# Designing a minibinder for a PUA-like domain

A phenylalanine on a helix, close to the edge of a β-sheet, is the landmark of this binding site. The target is the RNA-binding PUA-like domain-containing protein of rRNA small subunit methyltransferase F from the DPANN group, possibly just one domain of it.

Target sequence: MHTLKILNTHDTKKILSTLKEQWGFCEKLNYAFVVNAKGKVHAVTREFARVIDLKLRIDTIGFYFGTWNSDGFRLSIEGSQIIGPLAKKNVVLLDEKEIVDWAKGIDIEKETDCTGYVILRKEDDFIGCGRIKEGRILNYIPRNRRLREVNRITSGETAED

Starting binder: MLQIVRKDSIVDFILLDENGNELARLRFDESKNPNSTLKIYKGDDGYTRIEYRPGRMVIIIIL

That phenylalanine is the target's F48. The 63-residue binder rests against its helix, while the binder's last strand pairs with the target's backbone between R57 and G62. All structures and outcomes here are model predictions, and experiments might disagree.

Each trial changes the running best, initially the starting binder.

## Trial 1: R56M

Q: The binder's loop residue R56 packs against target F63. What is the predicted effect of R56M on binding?

A: Neutral. Methionine keeps F63 and also touches target E78, suggesting that a long uncharged chain serves about as well here. R56 stays.

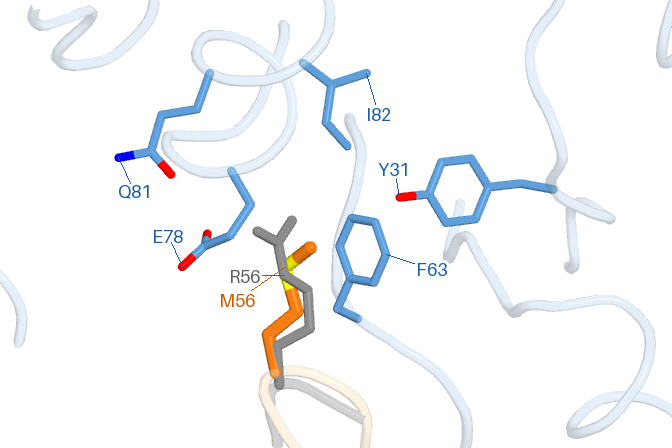
R56M near target F63, E78 and Q81, with the old side chain gray, the new one orange and target residues blue. Throughout, dashed lines are the polar contacts of just the one model drawn; the discussion ignores those that don't recur across predictions.

## Trial 2: M57F/I60L

Q: On the binder's last strand, M57 contacts target V44, T45, F48, G62 and F63, while I60 packs and pairs backbones with target D59 and T60. Is M57F/I60L predicted to bind more strongly or more weakly?

A: More weakly, so it is dropped. Leucine keeps isoleucine's contacts, but phenylalanine loses V44 and F48, and binder R49 loses its salt bridge to target D59. Either change could be responsible.

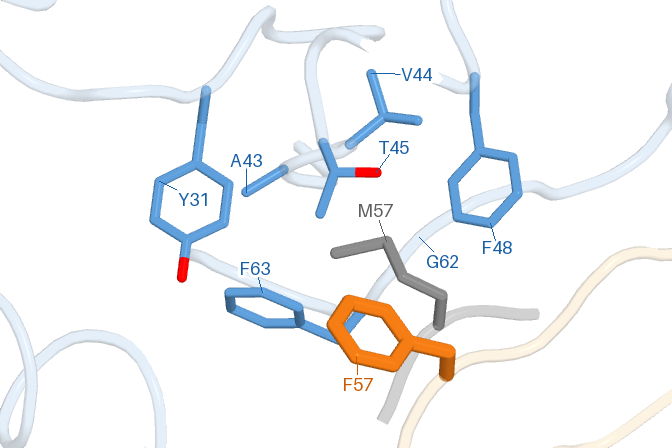
M57F among target V44, T45, F48, G62 and F63.

## Trial 3: L63I

Q: The binder's terminal L63 only grazes target R57. Does L63I outperform the running best in predicted binding?

A: No, it is on par. Isoleucine makes no lasting contact, so this position probably contributes little. L63 stays.

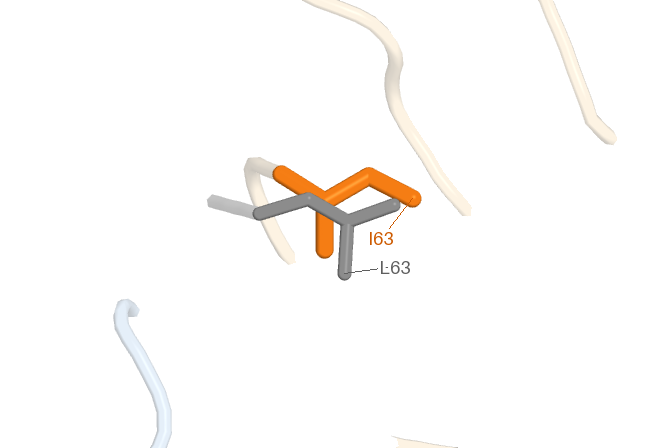
L63I, with no target residue close enough to draw.

## Trial 4: P54R/M57Q

Q: Binder P54, on the fifth strand, rests on target F48, and M57 lies against target V44, T45, F48, G62 and F63. Would P54R/M57Q disrupt binding in the model?

A: No, it enhances predicted binding and becomes the running best. Arginine keeps F48 and forms a salt bridge with target E47. Glutamine gives up G62 and F63 but hydrogen-bonds to the backbone of target A43 and T45. Both plausibly help by combining packing with polar bonds, though the credit cannot be divided.

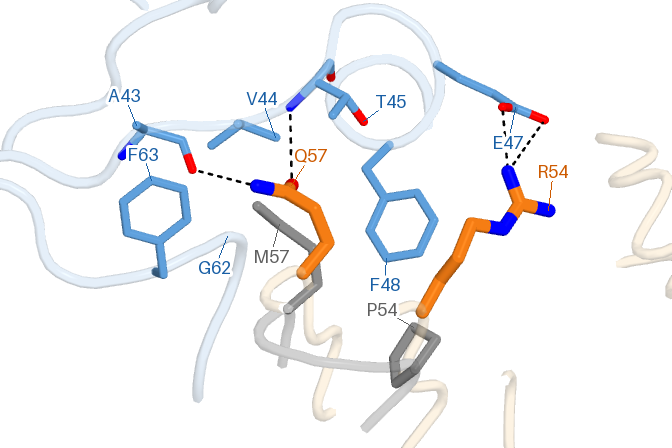
P54R/M57Q beside target A43, T45, E47 and F48.

## Trial 5: I40K

Q: Binder I40, on the fourth strand, has no steady contact with the target. Does I40K make a better or a worse predicted binder?

A: A better one, and it is carried forward. Lysine makes no steady contact either, although binder F13 now meets target V51 and binder I59 meets target I61. The effect may be indirect; these contacts do not reveal its cause.

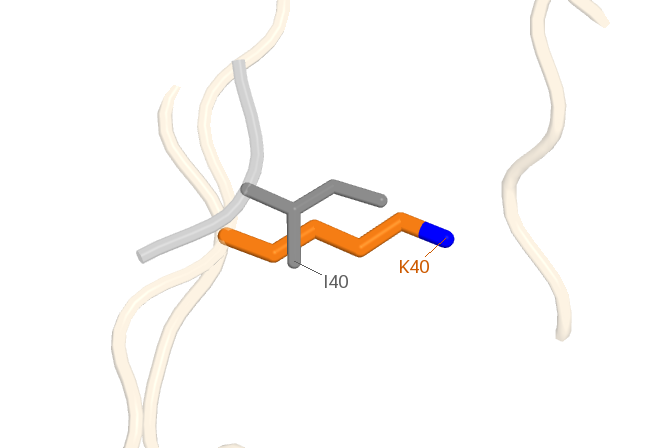
I40K, with no target residue near enough to show.

## Trial 6: Q57E

Q: Binder Q57 hydrogen-bonds to the backbone of target A43 and T45 and packs on V44, T45 and F48. What is the predicted effect of Q57E?

A: Strongly negative, so Q57 stays. Glutamate still bonds to T45 but loses A43 and V44, and binder R56 loses a hydrogen bond to target Q81. Partly burying a negative charge is probably costly, and a carboxylate cannot donate hydrogen bonds as an amide does.

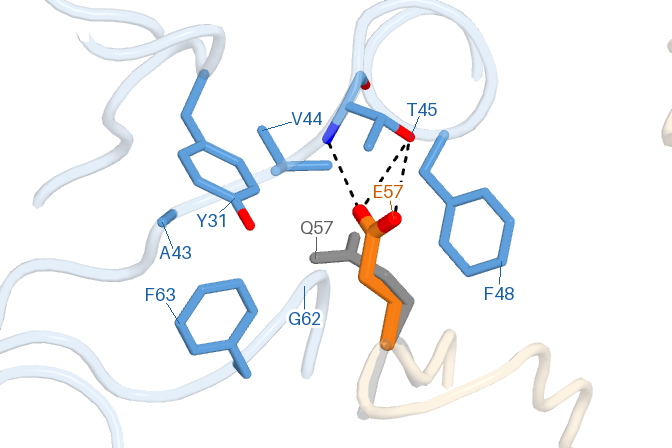
Q57E near target A43, V44, T45 and F48.

## Trial 7: R56Q/I60A

Q: Binder R56 touches target F63 and bonds to Q81, while I60 lies along target D59 and T60. Is R56Q/I60A predicted to be stronger or weaker than the running best?

A: Far weaker, and it is discarded. The model cannot place this binder reliably. Alanine has less bulk and favors strands less than isoleucine, which may loosen the pairing, but R56Q could also contribute.

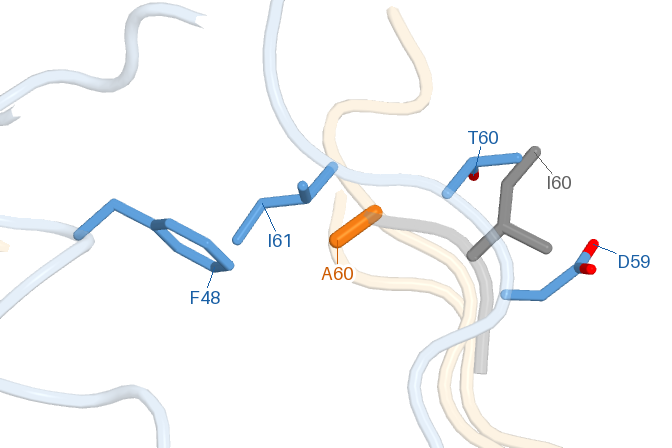
I60A near target D59, T60 and I61.

## Trial 8: Q57Y

Q: Binder Q57 bonds to the target backbone at A43 and T45, next to F48. Does Q57Y outperform the running best in the model?

A: No, it performs about equally, and Q57 stays. Tyrosine loses those bonds but keeps glutamine's packing and extends it to target Y31, G62 and F63. Broader packing seems to compensate.

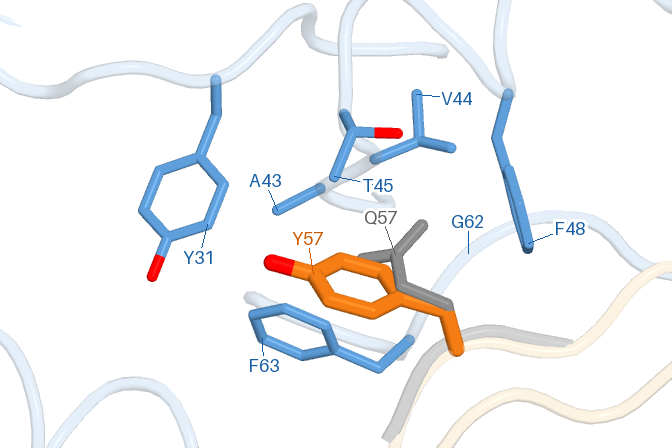
Q57Y among target Y31, V44, T45, F48 and F63.

## Trial 9: Q57F/I61W

Q: On the same binder strand, Q57 sits against target V44, T45 and F48, and I61 against target L56. Would Q57F/I61W disrupt predicted binding?

A: Yes, severely, so neither is kept. Phenylalanine touches the same residues as tyrosine did. Tryptophan spreads onto target V51 and L54, while binder F13 and F28 lose V51. Since tyrosine is tolerated at 57, crowding by tryptophan is the likelier cause, though it is not tested alone.

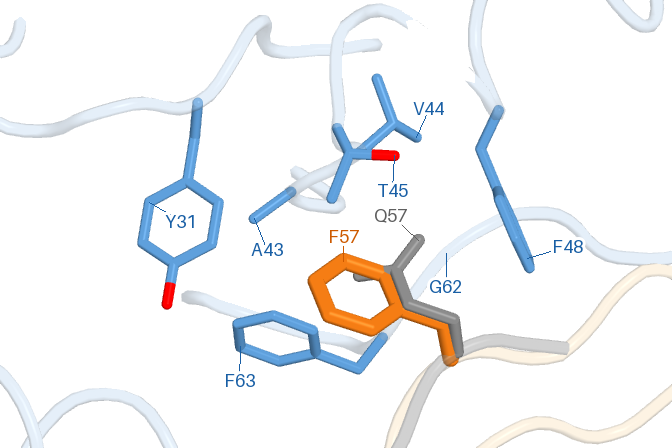
Q57F among target Y31, V44, T45, F48 and F63.

## Trial 10: E30K/I59S

Q: The binder's loop residue E30 brushes target F48, and its strand residue I59 packs against target F48, V51 and I61. Does E30K/I59S make a better or a worse predicted binder?

A: A much worse one, with no dependable binding arrangement, and it is set aside. Small, polar serine probably leaves a gap in a hydrophobic cluster, although the charge reversal at 30 may matter too.

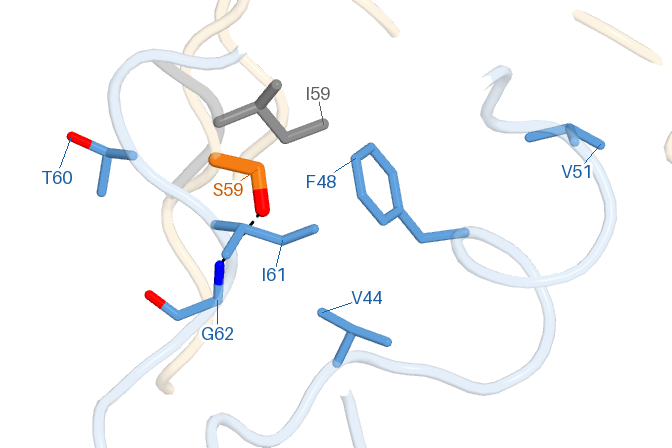
I59S facing target F48, V51 and I61.

## Trial 11: Q57M/I60T

Q: Binder Q57 bonds to the target backbone at A43 and T45, and I60 both pairs and packs with target D59 and T60. What is the predicted effect of Q57M/I60T?

A: Negative, so the running best stands. Methionine trades the hydrogen bonds for wider packing, including target Y31 and F63, while threonine retains isoleucine's contacts. The contacts alone do not show which change costs more.

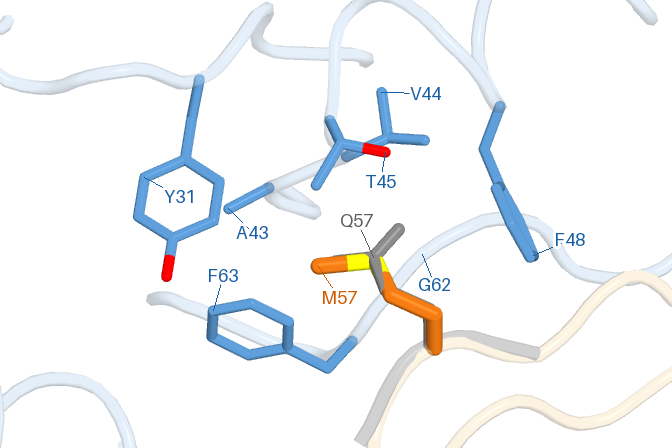
Q57M near target Y31, T45, F48 and F63.

## Trial 12: F13L/L26F

Q: On the binder's second and third strands, F13 touches target V51, and L26 touches target R50, V51 and L54. Is F13L/L26F predicted to bind more strongly or more weakly?

A: Much more weakly, and it is dropped. Leucine at 13 loses steady contact, and phenylalanine at 26 keeps only V51. Exchanging the two shapes apparently spoils the fit against the helix, despite preserving hydrophobicity.

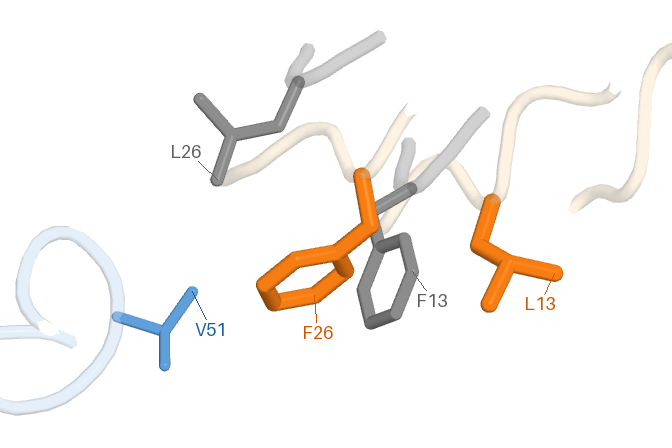
F13L/L26F near target V51, with the old binder superposed on the new pose.

## Trial 13: I60T

Q: Binder I60 lies against target D59 and T60 in the strand pairing. Does I60T alone outperform the running best in predicted binding?

A: No, it falls far short, with no reliable placement, so I60 stays. Threonine is also β-branched, which suggests that isoleucine's hydrophobic bulk matters. I60T may therefore explain the loss in trial 11, though it is unclear why that loss is milder.

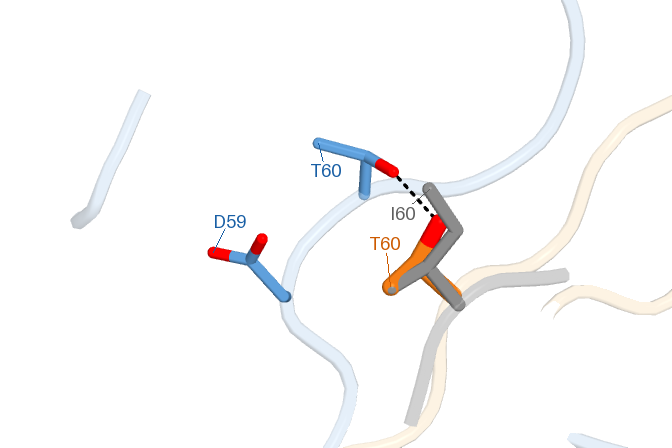
I60T beside target D59 and T60.

## Trial 14: Q57L

Q: Binder Q57 combines bonds to the target backbone with packing on target V44, T45 and F48. Would Q57L disrupt binding in the model?

A: No, predicted binding looks undisturbed, and Q57 stays. Leucine packs on target T45, F48, G62 and F63. As with tyrosine, nonpolar contact appears to make up for the missing hydrogen bonds.

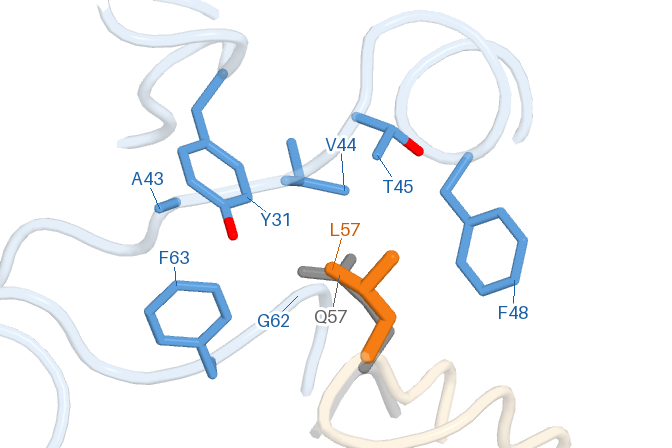
Q57L among target T45, F48, G62 and F63.

## Trial 15: F28R

Q: Binder F28, on the third strand, covers target E47, F48 and V51. Does F28R make a better or a worse predicted binder?

A: A far worse one, so F28 stays. Arginine forms a salt bridge with E47 and still touches F48, but loses V51, while binder L26 loses target L54. An ion pair apparently cannot replace the ring's hydrophobic packing.

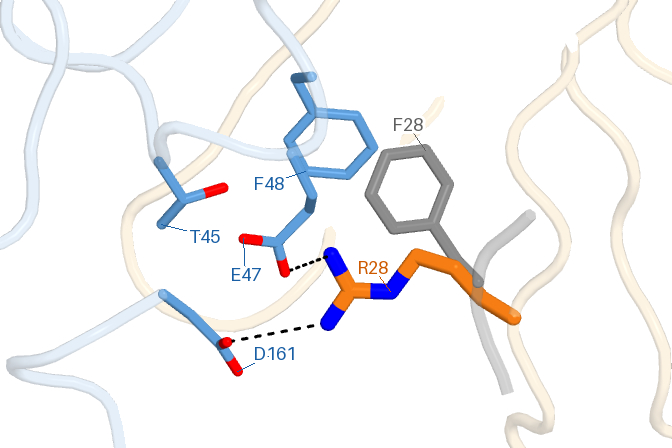
F28R near target E47 and F48, with the old binder superposed on the new pose.

## Trial 16: L2Y/R54A

Q: Binder L2, on the first strand, packs on target L56, while R54 pairs with target E47 and rests on F48. What is the predicted effect of L2Y/R54A?

A: Strongly negative, and neither is kept. Tyrosine makes no steady contact, and alanine loses the salt bridge and only skims F48. Binder F13 and F28 also lose target V51. Both changes may contribute.

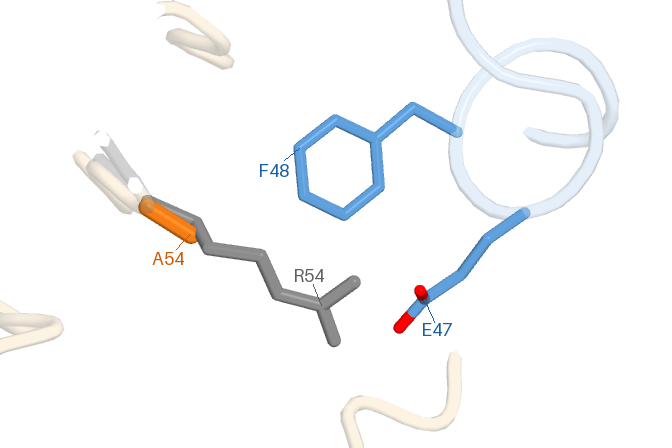
R54A beside target E47 and F48.

## What the target wants

The best design is that of trial 5, I40K/P54R/M57Q, predicted to bind far better than the start.

Final binder: MLQIVRKDSIVDFILLDENGNELARLRFDESKNPNSTLKKYKGDDGYTRIEYRRGRQVIIIIL

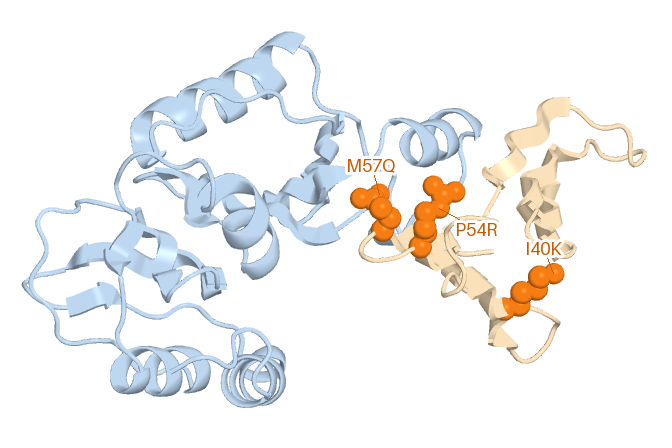
The final complex, with the target pale blue, the binder pale orange and side chains that differ from the start as orange spheres.

The predictions favor backbone pairing through binder V58, I60 and I62, with isoleucine retained at 60. Beside this strand, they favor a closely fitted hydrophobic face: binder F13, L26, F28, Y52 and I59 against the target helix bearing F48 and V51, and binder L2 and I61 against target L56.

Around that face, the favored design has binder R54 pairing with target E47, binder R56 reaching target F63 and Q81, and K40 away from the interface. Position 57 accepts glutamine, tyrosine or leucine, offering either hydrogen bonds or wider packing.

The predictions argue most clearly against glutamate at 57, threonine at 60 and arginine at 28. Less certainly, because these changes come in pairs, they disfavor serine at 59, tryptophan at 61, alanine at 54 or 60, and reshaping the hydrophobic residues at 2, 13 and 26.